Side-chain changes in a nanobody directed at a DRTGG domain

The target was a DRTGG domain-containing protein from Bacillota, or possibly one domain of it: MTVKEIVSLLHADILHTGAYLDTEINAAFGSDMMSDTLAYADSHTLLLTGLCTLQVLRTVEMLDIPVIVFVRGKIPSEDMLELAAETDTCILQTKMTMFNACGILYQAGLRGGEHHG

The starting binder was a nanobody (VHH) of 124 residues: EVQLVESGGGVVQPGGSLRLSCAASGFTFNNYLMYWYRQAAGIERELIASILYRGVAYYVDSVKGRFTISRDNSENTMYLQMNSLRAEDTGLYYCAAYPLDREDLNDSDTYTYWGQGTLVTVSS

Folding the sequences together gives this model.
Amino acid sequence: MTVKEIVSLLHADILHTGAYLDTEINAAFGSDMMSDTLAYADSHTLLLTGLCTLQVLRTVEMLDIPVIVFVRGKIPSEDMLELAAETDTCILQTKMTMFNACGILYQAGLRGGEHHG
Amino acid sequence: EVQLVESGGGVVQPGGSLRLSCAASGFTFNNYLMYWYRQAAGIERELIASILYRGVAYYVDSVKGRFTISRDNSENTMYLQMNSLRAEDTGLYYCAAYPLDREDLNDSDTYTYWGQGTLVTVSS
């Protein structure tokens, strides 16, 4: 499904469009732990997180993750959005909890990442 | 109370130009992400451009090179300069603002403030 469709499903706000709004996304991973994100996510994975820090954006940049969704209404700072603008990463935000957002995306056909070491 | 008022819409020939304005008032926040959205008839609103408080701008591919977003923070006004207009640019143009200096939102908070829209018609 496209990132635009994901925005609609999650009732998300777009905080930074990046380069990926029309991109197909087939995998999603939800975590507040960046060690787990490094193990299960990649450049084809949408990341859902409630951890709203610069470290998350560095992890997303390292893995070339195309989309991040901040859950539970978390608001990134302008400094975070400026960093994201340099990496083309799409930044979304939803009021939904992690479980509900993940559940909606799973029901819509996205699947979890594979452990890759 | 936050209010956003768009202006500058109108009828223009293909290849023409328009400049839209979004006047903002009632802000209690010091820092905003600002947007332009458009809505063609029968379609959901689509984001076309955004600008951070410090002036970093983003554009979707369909308008890149033709449209320029800018802001004047001293006037609380955002602009969209639209050049080389095409028939597919026809639609209702909204401005929106998202405050960045809040820590978190709750269920009762407004995430994004919206204007009422200004109509742009590109007719051949």

The site on the target included a strand running from D13 to H16, flanked by loop residues H11, A12, T17 and G18. A helix supplied the acidic E78, D79 and E82 alongside the nonpolar L81 and A85. Strand residue Q93 and loop residues G73, I75, P76 and K95 completed the surface.

All structures and binding changes described here are computational predictions, and none was observed in an experiment. Residues are numbered sequentially along each chain, without an antibody numbering scheme. Each step made a change in the running best, initially the starting nanobody, which could not be placed reliably on the target.

Step 1. R54H, in the binder's CDR2, was predicted to weaken binding and was dropped. Neither version had a dependable pose, so contacts could not explain the result. Histidine is shorter than arginine and usually uncharged, which may have suited a site with an acidic helix less well.

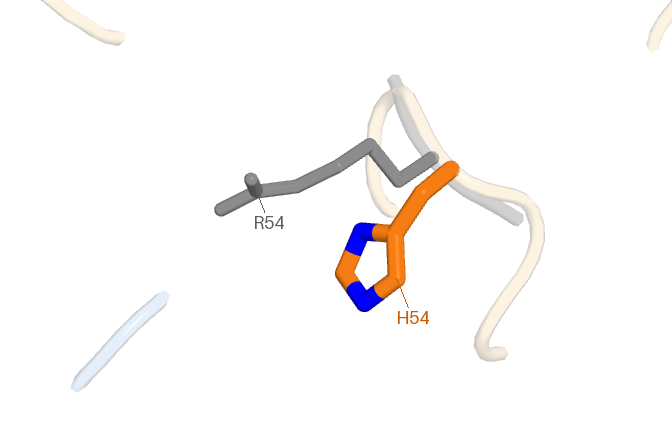
R54H is shown with the old binder laid onto the new pose, the old side chain gray and the new one orange, while target residues, blue in other close-ups, are too distant to be drawn. The close-ups each come from a single predicted structure, whose polar contacts are dashed; only those that persist from model to model count as bonds in the text.

Step 2. Y35F, in CDR1, ranked higher and became the running best. The complex could now be modelled with confidence, with F35 just grazing the target's I14 and L15. Removing a hydroxyl near these nonpolar residues may have avoided the cost of burying a polar group, although such light contact is thin evidence.

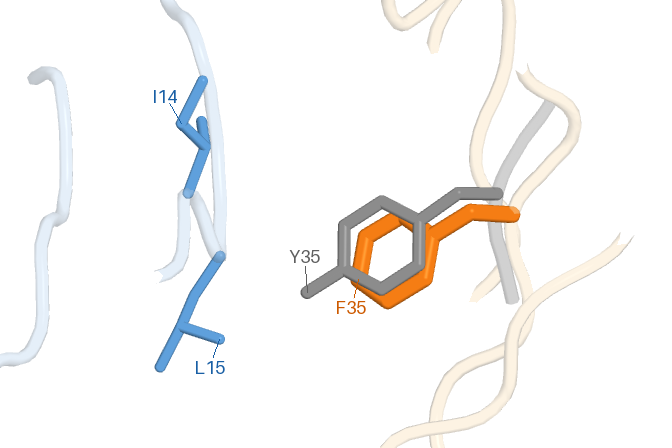
Y35F is shown with target residues I14 and L15.

Step 3. L52Y, in CDR2, was expected to reduce affinity greatly, so leucine stayed. L52 had rested against E78, L81 and E82 of the target helix, whereas the tyrosine variant had no trustworthy pose. The space against the helix probably fitted a compact aliphatic side chain but could not take a long aromatic one.

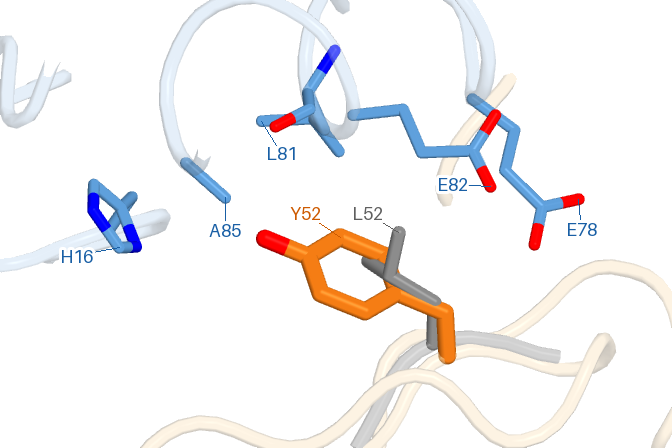
L52Y is laid onto the earlier design's pose, with target residues H16, E78, L81, E82 and A85.

Step 4. With Y98F, in CDR3, predicted binding was improved, and the change was kept. Tyrosine had packed against the target's D13 and L15 and hydrogen-bonded to Q93. Phenylalanine gave up that bond but extended its packing to I75 and Q93. Elsewhere, binder T112 gained a backbone hydrogen bond to target D13, while binder N31 lost its hydrogen bond to E78, and binder L33 and R102 lost their packing against L81 and I75, respectively. A better-seated nonpolar ring and the new backbone bond apparently outweighed these losses.

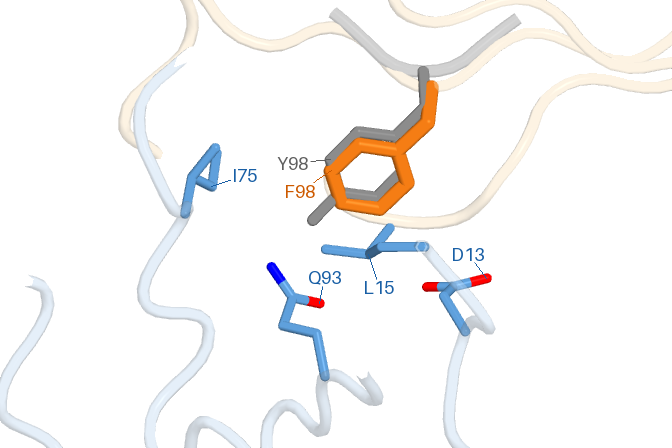
Y98F is shown among target residues D13, L15, I75 and Q93.

Step 5. Y111K, in CDR3, left predicted binding essentially unchanged and was not adopted. Tyrosine had lain against the target's K95, while lysine only brushed D13. Binder F98 lost its packing against Q93, but binder N31 regained its bond to E78, and binder T110 gained packing against I75 and a backbone hydrogen bond to K95. The gains and losses may have cancelled.

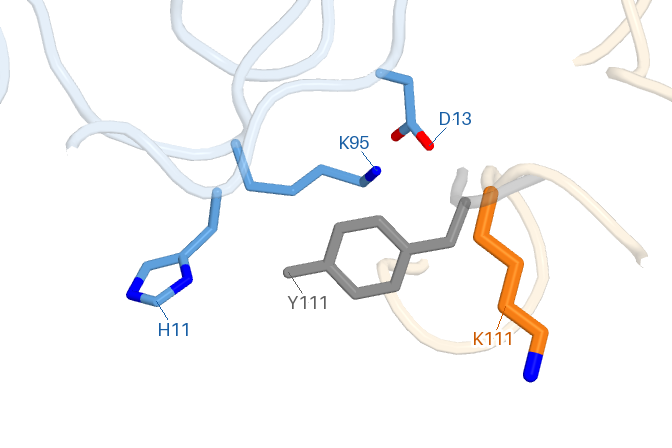
Y111K is shown with target residues H11, D13 and K95.

Step 6. Y111E ranked lower than the running best and was set aside. Glutamate made only glancing contact with the target's D13 and K95, in place of tyrosine's packing against K95. Binder Y58 and R102 gained packing against G18 and I75, respectively, but binder F98 no longer packed against Q93, and T112 lost its backbone bond to D13. A negative charge near the acidic D13 may have unsettled this stretch of CDR3.

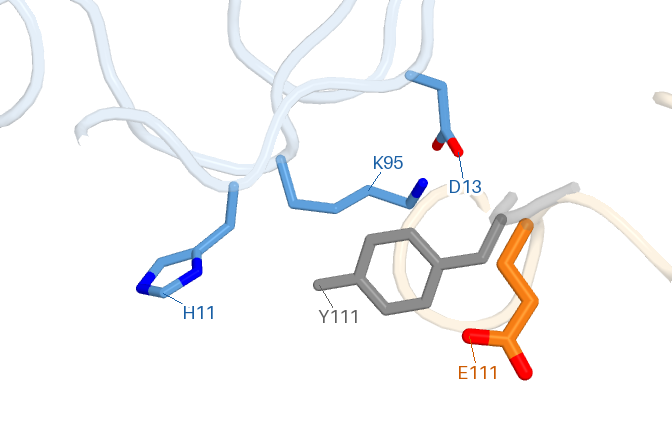
Y111E is shown with target residues H11, D13 and K95.

Step 7. T112R, in CDR3, was predicted to weaken binding sharply and was rejected. Threonine had held the target's D13 through both backbone and side-chain hydrogen bonds, and with arginine no reliable pose emerged. Although arginine could in principle pair with aspartate, the position seemed to need the short reach of threonine's hydroxyl more than an opposite charge.

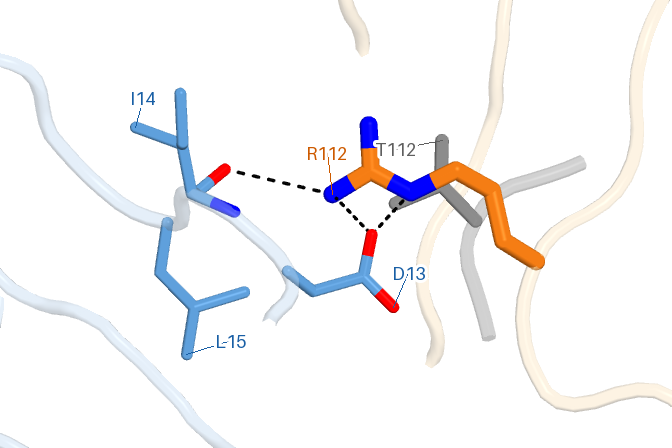
T112R is shown with target residues D13, I14 and L15.

Step 8. L100M, in CDR3, ranked about level with the running best, and leucine was retained. Both side chains packed against the target's I75 and L81. This nonpolar patch appeared to accept either a branched or a flexible hydrophobic residue of similar size.

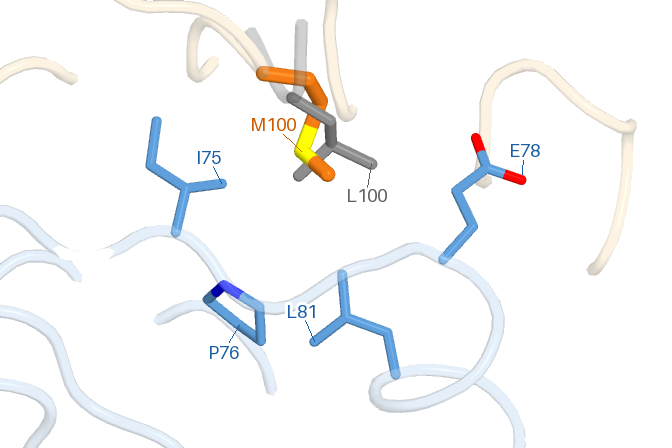
L100M is shown with target residues I75, P76, E78 and L81.

Step 9. R102P, in CDR3, was expected to enhance affinity and was carried forward. Arginine had only skimmed the target's I75, and proline made no lasting target contact, but binder L105 now packed against I75. The benefit was probably indirect: proline restricts the backbone and may have favored a loop shape that brought the leucine onto the target.

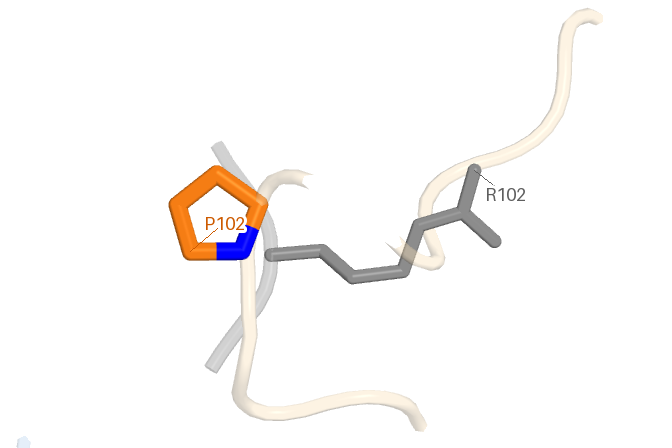
R102P is shown with no target residue close enough to be drawn.

Step 10. Y53P, in CDR2, was predicted to strengthen binding and joined the running best. Tyrosine had made a backbone hydrogen bond to the target's E78, whereas proline packed against that residue. Binder L100 also lost its packing against L81. These contacts alone did not explain the gain, though proline may have steadied CDR2 in a shape that fitted the helix.

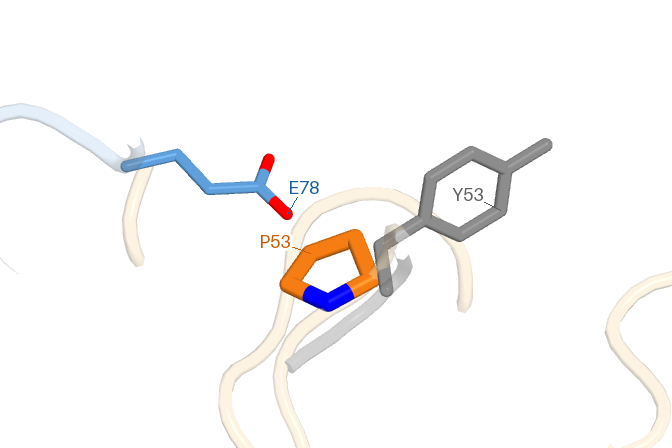
Y53P is shown with target residue E78.

Step 11. With Y111Q, predicted binding was greatly reduced, and tyrosine stayed. By now Y111 made a backbone hydrogen bond to the target's D13 and packed against Q93 and K95, while the glutamine variant could not be positioned with confidence. Loss of the ring's packing may have contributed. Lysine had been tolerated here earlier, however, so the cost could depend on both the replacement and the surrounding loops, which had since acquired prolines.

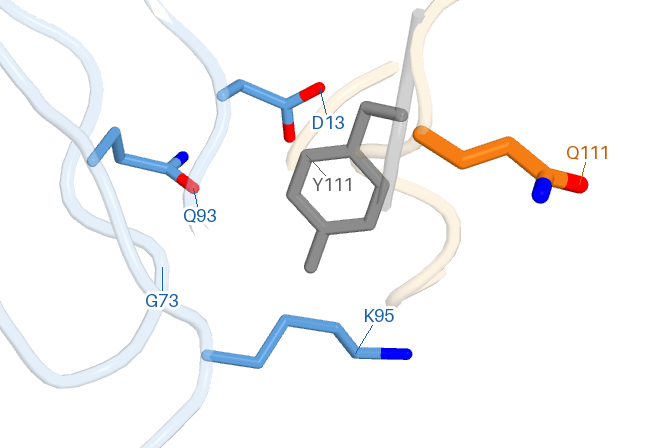
Y111Q is laid onto the earlier design's pose, with target residues D13, G73, Q93 and K95.

Step 12. F35M made no appreciable difference to predicted binding, so phenylalanine remained. Its light contact with the target's I14 and L15 gave way to methionine's light contact with I14 alone. Together with step 2, this suggested that nonpolar character mattered more here than an aromatic ring.

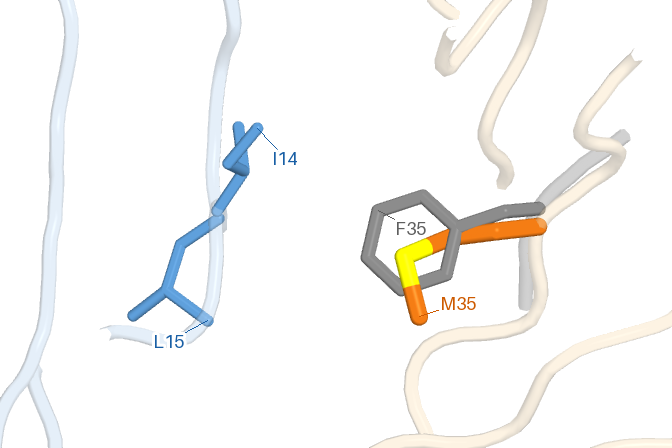
F35M is shown with target residues I14 and L15.

Step 13. Y58L, in CDR2, was expected to reduce affinity and was discarded. Tyrosine had packed against the target's H16 and hydrogen-bonded to the backbone of G18. Leucine still met H16 and also reached A85, but had no hydroxyl for that bond. Binder N106 lost its backbone hydrogen bond to K95 as well. The added nonpolar contact apparently could not repay these polar losses.

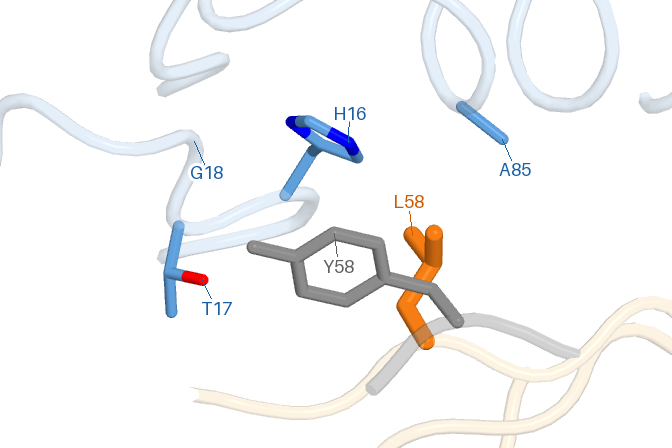
Y58L is shown with target residues H16, T17, G18 and A85.

Step 14. L33Y, in CDR1, ranked about the same as the running best and was not kept. Leucine had only just reached the target's L15 and L81. Tyrosine packed against both and hydrogen-bonded to the backbone of L15. The extra contacts brought no predicted advantage, perhaps because accommodating the ring and stripping water from its hydroxyl offset them.

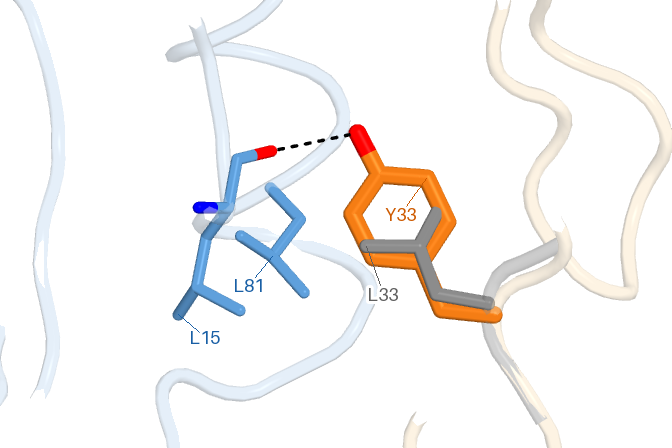
L33Y is shown with target residues L15 and L81.

Step 15. After L33I, predicted binding was about unchanged, and leucine again stayed. Isoleucine packed more fully than leucine against the target's L15 and L81, and binder L100 recovered its packing against L81. As with tyrosine, closer contact did not raise the ranking, which suggested a tolerant position.

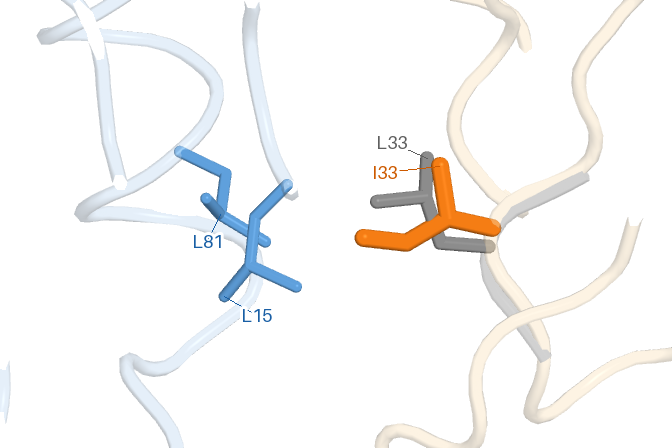
L33I is shown with target residues L15 and L81.

Step 16. V56M, in CDR2, was expected to leave affinity much as it was, and was not taken up. Valine and methionine both leaned on the target's E82, and binder L100 regained packing against L81 in the variant. A longer nonpolar chain presumably had little more to offer a charged partner.

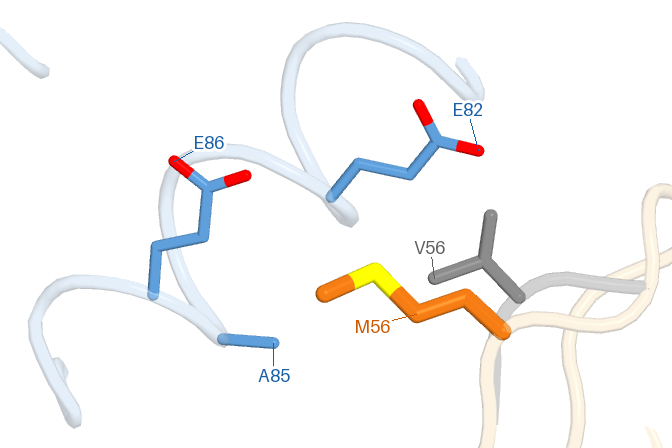
V56M is shown with target residues E82, A85 and E86.

Step 17. F98Q ranked far lower, leaving the running best as it was. Phenylalanine had packed against the target's D13, L15 and Q93, and glutamine yielded no credible pose. Since both tyrosine and phenylalanine had supported a defined complex, this position probably needed a broad ring surface that a flexible polar amide could not supply.

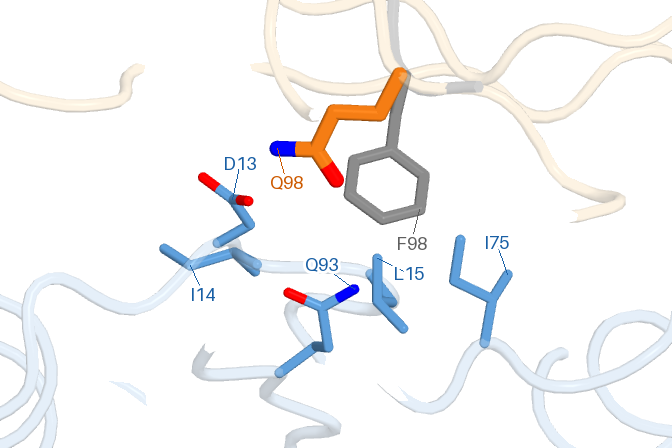
F98Q is shown with target residues D13, I14, L15, I75 and Q93.

The best design overall carried Y35F+Y53P+Y98F+R102P and ranked far higher than the start, with a confidently predicted interface: EVQLVESGGGVVQPGGSLRLSCAASGFTFNNYLMFWYRQAAGIERELIASILPRGVAYYVDSVKGRFTISRDNSENTMYLQMNSLRAEDTGLYYCAAFPLDPEDLNDSDTYTYWGQGTLVTVSS

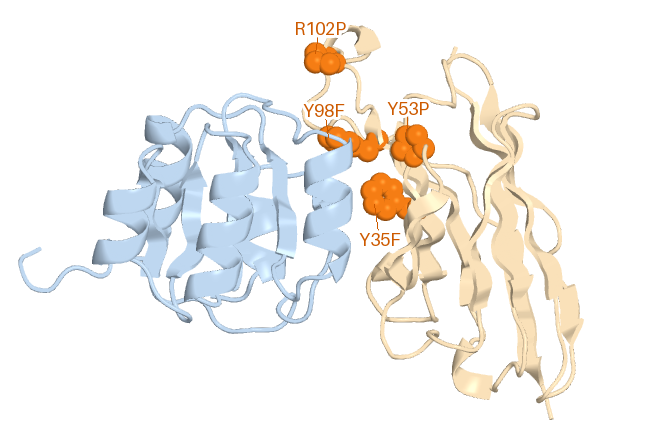
The whole final complex is shown with the target pale blue, the binder pale orange and the side chains that differ from the start as orange spheres.

Against this target, the predictions favored a binder that met the acidic helix with CDR2. There, the compact L52 packed against target E78, L81 and E82, with P53 against E78 and V56 against E82. Binder R54 formed salt bridges with E78, D79 and E82, consistent with a preference for a long, positively charged side chain. Binder Y58 offered a ring to H16 and a hydroxyl to the G18 backbone, while framework L47 rested against T17.

In CDR3, the predictions favored a nonpolar aromatic ring at 98, against target D13, L15 and Q93, and a small hydrogen-bonding threonine at 112, facing D13. Binder Y111 bonded through the backbone to D13 and packed against Q93 and K95, and T110 lay against H11 and D13. Binder N106, D107 and S108 held K95 through backbone hydrogen bonds, and L105 covered I75. A nonpolar residue at 35 and proline at 102 were favored despite little or no direct contact.

The changes to avoid, by these predictions, were a bulky ring at 52, histidine at 54, leucine at 58, glutamine at 98 or 111, glutamate at 111 and arginine at 112. The largely hydrophobic replacements tried at 33, 56 and 100 were tolerated but did not improve predicted binding, even when they added contacts.